# Mutations in a minibinder against ribonuclease P protein

The target is the ribonuclease P protein component from the Patescibacteria group.

Target sequence: MLVKSHRLVKQKDFEKVFKQGRPYYTKFLGAMILANQLDFNRFGIVISSKVSKKATERNKLKRRIKQAIRGLDKKLKSGLDLAIMARPCFINQEYKIVAGELERIFTKLKIFK

Starting binder sequence: SMIDFIEKQVDKMSEEDYRKFLKKFDEYKKANKHGINVDDVNGPDDPDDPNYVKLKPGSPTGLMALFFMALIDLLVELEQ

Predicted starting complex, target first:
């Protein structure tokens, strides 16, 4: 069972990430990363309706991002809060592309162990 | 920091680019007028779930998120 402390849910936690986080972006996504005081990572994923008006498309991308993050998280440094914002180019991309782009951005952010 | 990044990018904008940015920012505000859905990797997938996270778009946190998304849209457009 997942506990709420492992989730990026509080307004003040998002506020810190958006104010103090280190920004990064590609044509596929934007990201902000901030060190937290925990021994695990937390991830927020934002997919605006401007990215796609079809909820089915947004939900499919959301599931692929979540799956990729769960696989990559084990290889990442601990103690990070990440907000990830999809851009339109990410809609309807194959899982391999979604996972590859996340791995690429995490490499650029230097957050692998 | 995000604030430092924003200030640097805004300072470099031409008047034309700043107008494009404001248009993109307005588009994001319109698209998210009912809230900004945030999917937590360890949280529920269903937006109707009471534990689903939604940022208030008029809040400081919500406005910063929309600002960043609009800024990224402009920067990617300028790089093409």
């Amino acid at each position: 069972m997942l506990v709420k402390s492992h989730r990026l849910v509080k307004q003040k936690d998002f506020e810190k990430v958006f104010k103090q986080g280190r920004p990064y972006y590609t044509k596929f996504l934007g990201a902000m990363i901030l060190a937290n005081q925990l021994d695990f990572n937390r991830f927020g994923i934002v997919i605006s309706s401007k990215v796609s008006k079809k909820a089915t498309e947004r939900n499919k991308l959301k599931r692929r991002i979540k799956q990729a993050i769960r696989g990559l998280d084990k290889k990442l440094k601990s103690g990070l809060d990440l907000a990830i914002m999809a851009r339109p180019c990410f809609i309807n991309q194959e899982y391999k592309i979604v996972a590859g782009e996340l791995e690429r951005i995490f490499t650029k952010l230097k957050i692998f162990k | 920091s995000m604030i430092d990044f924003i200030e640097k990018q805004v300072d470099k904008m031409s008047e034309e680019d700043y107008r494009k940015f404001l248009k993109k920012f307005d588009e994001y505000k319109k698209a998210n007028k009912h809230g900004i859905n945030v999917d937590d990797v360890n949280g529920p997938d269903d937006p109707d779930d009471p534990n689903y996270v939604k940022l208030k778009p008029g809040s400081p946190t919500g406005l910063m998120a929309l600002f960043f998304m609009a800024l990224i849209d402009l920067l990617v457009e300028l790089e093409q």

All structures and binding outcomes here come from prediction, not measurement.

## A65I

The first candidate mutates A65, which rests against target F18 from the binder's third helix. The calculation favors A65I, making it the best design so far. Isoleucine reaches both F14 and F18 of the target, although binder T61 loses contact with them. The larger side chain probably covers this aromatic patch more fully.

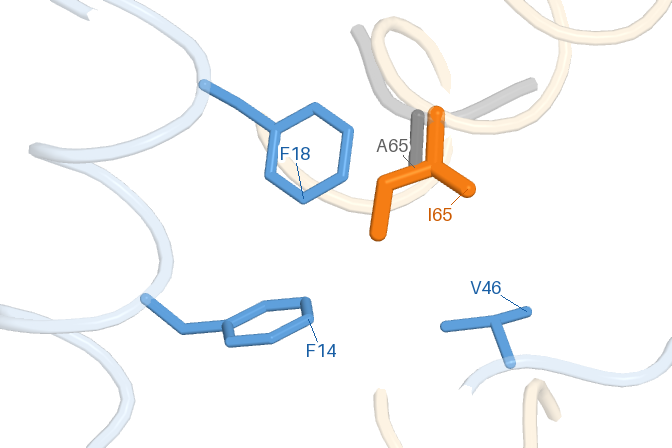
A65I with target F14, F18 and V46, showing the old side chain in gray, the new in orange and target residues in blue. In every panel, a dashed line is a polar contact in that particular model; the discussion ignores those that don't recur across predictions.

## D39Y/N42D

In the binder's first strand, D39 pairs with the backbone of target I45 and forms a salt bridge with K62; loop residue N42 only grazes target H6 and R7. The pair is expected to reduce affinity and is dropped. Y39 keeps the backbone pairing and trades the salt bridge for packing against target I45 and I47, while D42 makes little contact. Either mutation could be responsible.

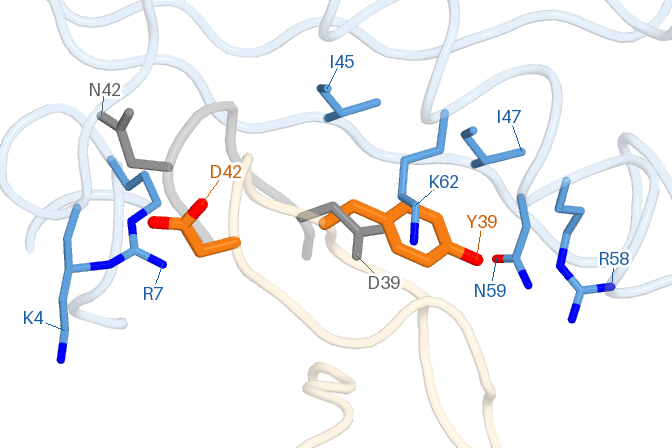
D39Y/N42D with target R7, I45, I47 and K62.

## I36T/D45V/F68Y

Strand residue I36 brushes target V46, loop residue D45 engages target K62, R63 and K66, and F68 in helix 3 lies against target P23, M32 and M85. This candidate is disfavored by the calculation. T36 remains peripheral, V45 loses the salt bridge to target K66, and Y68 adds hydrogen bonds to the backbone of target Y24 and A31. Burying a hydroxyl may cost more than those bonds return, but its effect is not isolated.

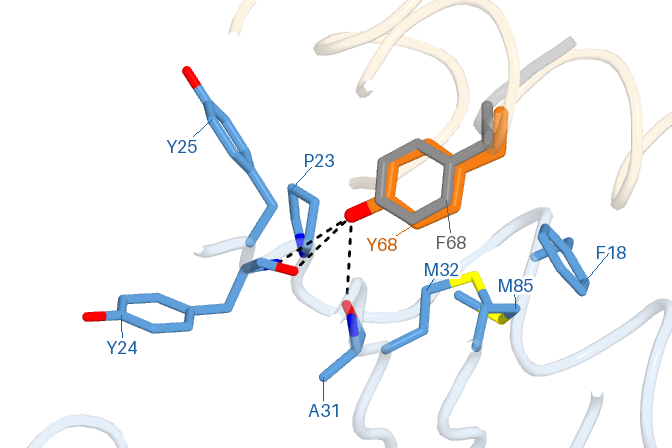
F68Y with target P23, Y24, A31, M32 and M85.

## D39Y/Y52D

D39, the salt-bridge partner of target K62, is mutated again, now with Y52, a second-strand residue that skims the same lysine. The combination is expected to enhance affinity and is carried forward. Y39 packs against target I45, I47 and K62, D52 takes over the salt bridge, and binder N37 gains backbone pairing with target I47. The ring may help seat the strand, and the contrast with D39Y/N42D suggests that N42D hurts, Y52D helps, or both.

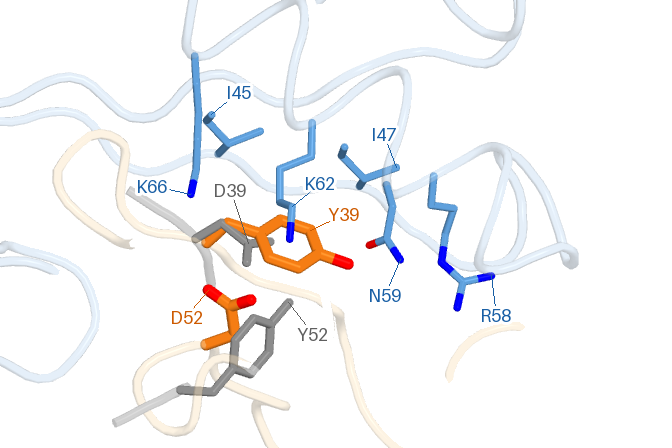
D39Y/Y52D with target I45, I47 and K62.

## Y39D/V53F/I65A

Two reversions remove Y39, which covers target I45, I47 and K62, and I65, which now meets target F18 and V46. V53 in strand 2 contacts target K10. The calculation disfavors the set. F53 reaches target Q11 and F14, but D39 and A65 cover less nonpolar surface and binder N37 releases target I47, losses that plausibly outweigh the new ring.

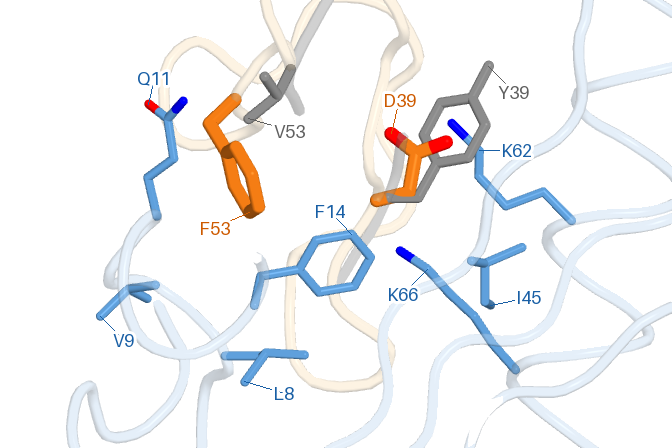
Y39D and V53F with target Q11, F14, I45 and K62.

## F5M/D73E

F5 in helix 1 sits against target P23 and Y25, while D73 in helix 3 forms salt bridges with target K50 and R87. Mutating both is expected to reduce affinity. M5 keeps the same partners, but E73 holds only target K50, and binder N37 again loses its strand pairing. The shorter aspartate may fit better between the two positive charges.

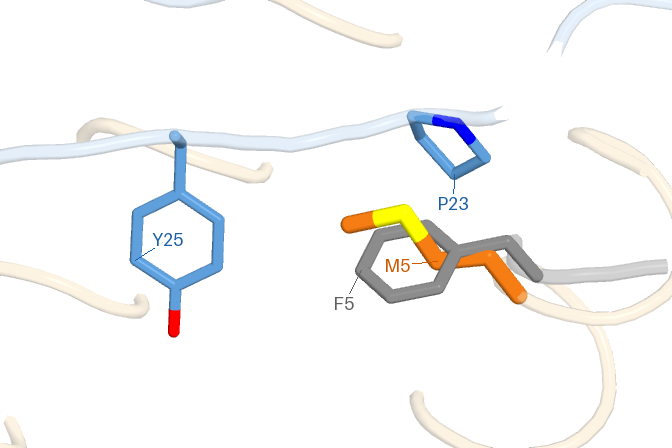
F5M with target P23 and Y25.

## G43S/N51P/I72V

In the loop between the binder's strands, the G43 backbone bonds to target R70 and N51 touches target R7. I72 in helix 3 contacts target Y25 and R87. Favored by the calculation, this candidate becomes the best design so far. S43 adds a backbone hydrogen bond to target K66, V72 keeps both partners, and P51 has no lasting contact; binder D52 loses its salt bridge. Proline may stiffen the loop, though the three contributions cannot be separated.

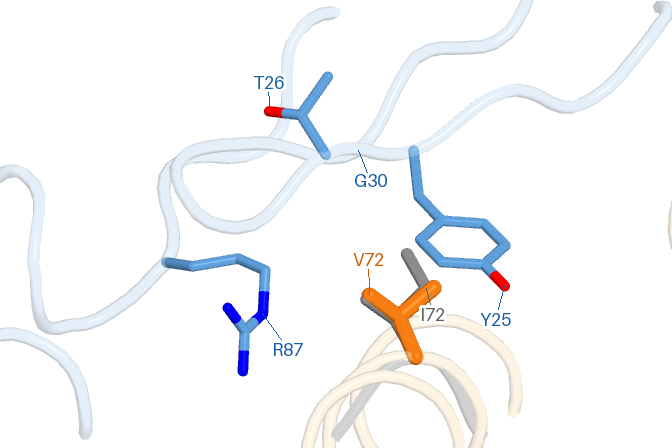
I72V with target Y25 and R87.

## N42D/S43G

Binder N42 now hydrogen-bonds to target H6 and R7, and the neighboring S43 backbone to target K66 and R70. The calculation disfavors this pair. G43 preserves both backbone bonds, whereas D42 retains only marginal contacts and binder N37 separates from target I47. N42D is the likelier cause, perhaps because an aspartate side chain cannot donate a hydrogen bond to the target backbone.

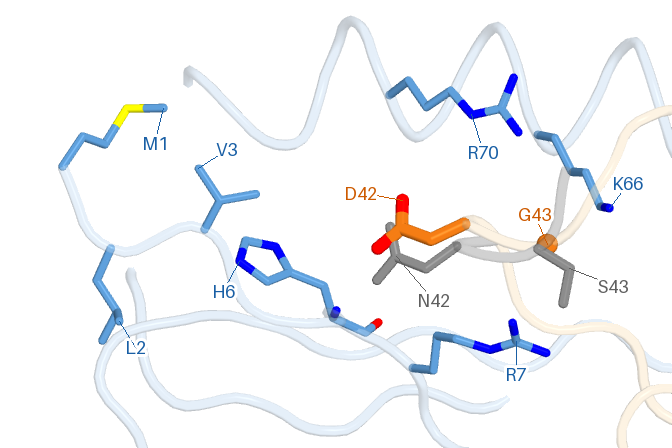
N42D/S43G with target H6, R7, K66 and R70.

## Y39D/N42D

This candidate puts aspartate in place of both Y39, packed against target I45, I47 and K62, and N42, bonded to target H6 and R7. It is expected to reduce affinity sharply. D39 regains the salt bridge with target K62 but loses the isoleucine packing, and D42 has no stable partner. Extra negative charge appears to be a poor substitute for those contacts, even on this basic surface.

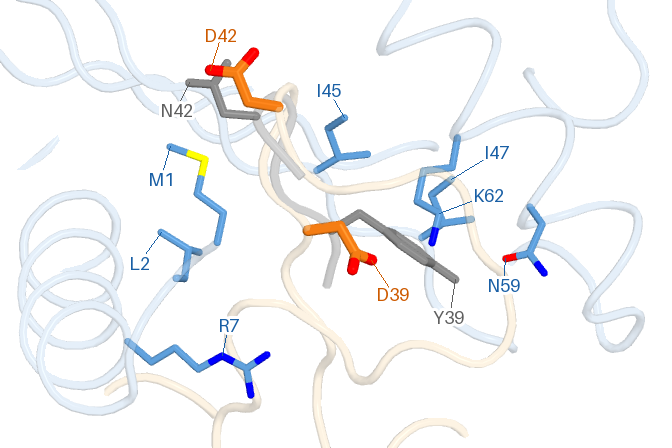
Y39D/N42D with target R7, I45, I47 and K62.

## N32D/D49G

N32 in helix 2 hydrogen-bonds to target S48 and S49, while loop residue D49 lies at the fringe of target N59 and K62. The calculation favors these mutations, and both are kept. Their own contacts are unchanged and do not explain the gain. Nearby, binder E27, A31 and N37 add contacts with target S49 or K50, which suggests a closer fit around that loop.

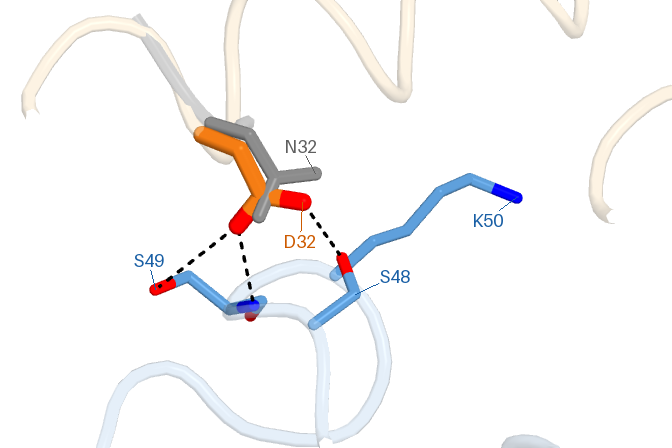
N32D with target S48, S49 and K50.

## E27R/I36Q

E27 in helix 2 forms a salt bridge with target K50, and I36 lightly contacts target V46. The candidate is strongly disfavored by the calculation. Q36 gains a backbone hydrogen bond to target S49, but R27 loses the salt bridge, and binder Y28, A31 and D32 shed contacts with target S48 or S49. Repulsion between arginine and lysine probably loosens the helix from this loop.

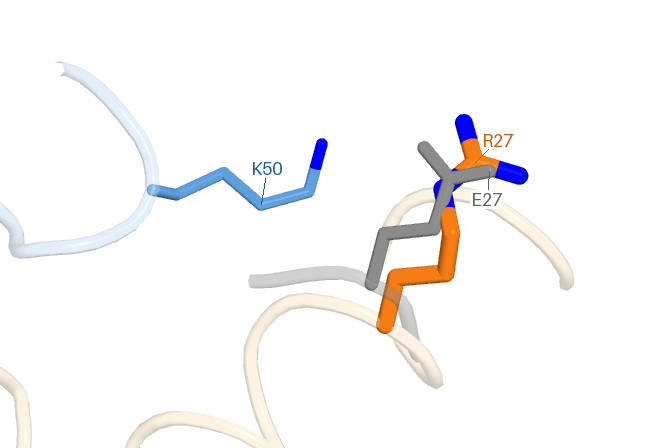
E27R with target K50.

## F5W/D45T

At this stage F5 touches target P23, and D45 pairs with the charges of target K66 and R70. Predicted affinity is essentially unchanged, so the best design so far stands. W5 also reaches target Y25, while T45 disengages. Either the added packing offsets the lost salt bridges, or neither matters much.

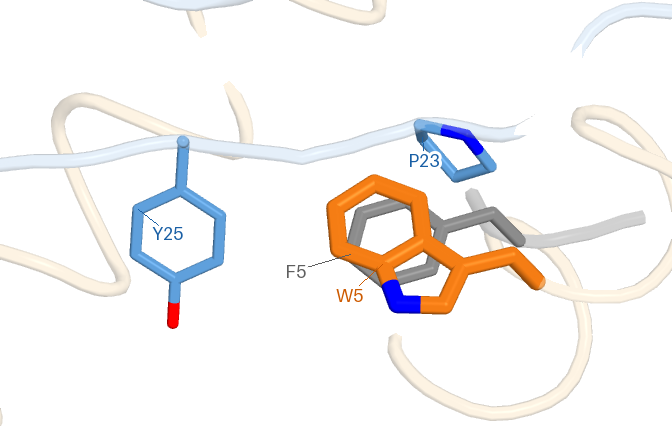
F5W with target P23 and Y25.

## V41A/M69L

Just past strand 1, V41 pairs with the backbone of target F43 and packs among F43, I45 and I69. M69 in helix 3 contacts target M85. The calculation shows no clear preference, and neither mutation is adopted. A41 keeps the backbone bond but leaves target I45, and L69 makes only glancing contacts. Backbone pairing may matter more than side-chain size at position 41.

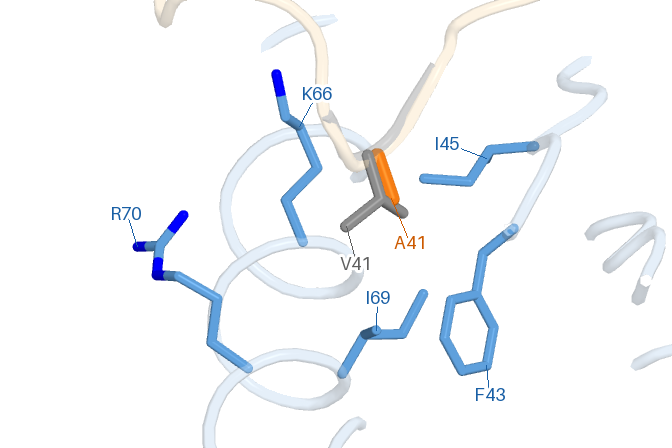
V41A with target F43, I45 and I69.

## N37K/N42D

N37 in strand 1 hydrogen-bonds to target I47 and S49, and N42 to the backbone of target H6. Replacing both asparagines is expected to reduce affinity. Those bonds disappear, and binder Y39 loses its packing against target I45 and I47. The short amides seem to secure both ends of the strand in a way the charged replacements do not.

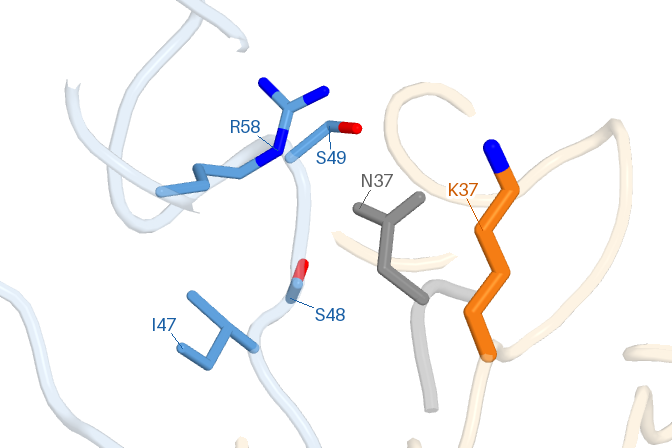
N37K with target I47, S48 and S49.

## D52Y/F68V

D52 now sits loosely near target V9 and K10, whereas F68 presses against target P23, G30 and M85. The calculation disfavors the candidate. Y52 packs against target R7 and V9, and V68 contacts target F18, M32 and M85 but misses P23 and G30. Valine may be too small for this site, although the reversion at position 52 could also contribute.

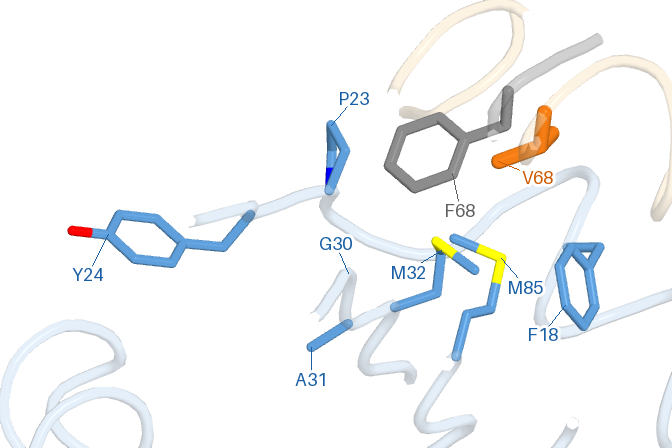
F68V with target F18, P23, G30, M32 and M85.

## Y39D/V41I/T61M

Y39 covers target I45, I47 and K62, V41 nestles among target F43, I45 and I69, and T61 in helix 3 meets target F18. Together these mutations are expected to reduce affinity greatly. I41 adds target K66 and M61 adds target E15 and K19, yet D39 gives up the isoleucine packing and binder N37 loses its hydrogen bonds. As in earlier Y39D candidates, a loosened strand is the likely explanation.

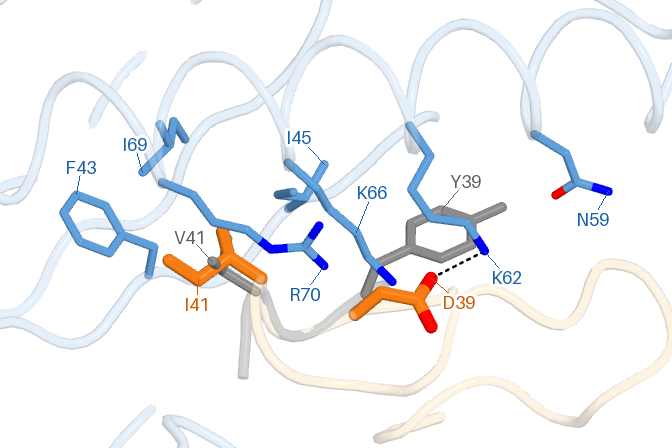
Y39D and V41I with target F43, I45, K62, K66 and I69.

## The final design

The best design overall carries N32D/D39Y/G43S/D49G/N51P/Y52D/A65I/I72V. The calculation strongly favors it over the starting binder, and its interface is predicted with confidence.

Final binder sequence: SMIDFIEKQVDKMSEEDYRKFLKKFDEYKKADKHGINVYDVNSPDDPDGPPDVKLKPGSPTGLMILFFMALVDLLVELEQ

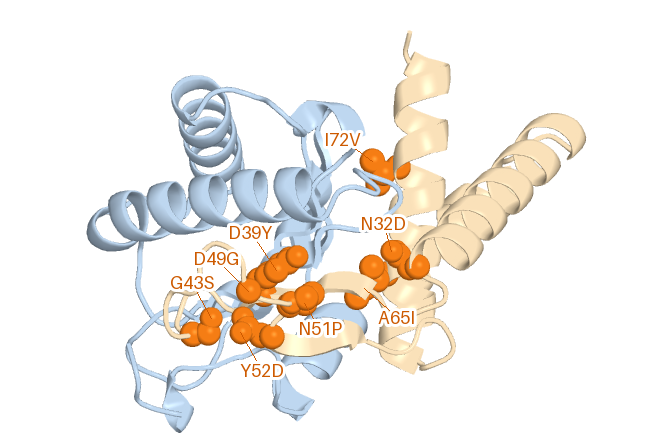
The final complex, with the target in pale blue, the binder in pale orange and side chains that differ from the start as orange spheres.

## What the predictions favor

The predictions favor a binder whose positions 37, 39 and 41 pair with the backbone of target I47, I45 and F43. Tyrosine at binder position 39 covers the two isoleucines, while asparagines at 37 and 42 supply flanking hydrogen bonds. Every candidate with Y39D or N42D is disfavored, although neither mutation is tested alone.

On helix 3, the favored side chains are bulky and nonpolar: isoleucine at 65 against target F18 and V46, the only gain traced to a single mutation, and phenylalanine at 68 against target P23, G30 and M85. Candidates with tyrosine or valine at 68 fare worse.

Acidic residues appear most useful at particular sites, with binder E27 facing target K50 and binder D73 bridging target K50 and R87. Reversing the first charge or lengthening the second side chain is best avoided, judging from paired mutations. Binder positions 5, 41, 45 and 69 tolerate some change in the combinations tried.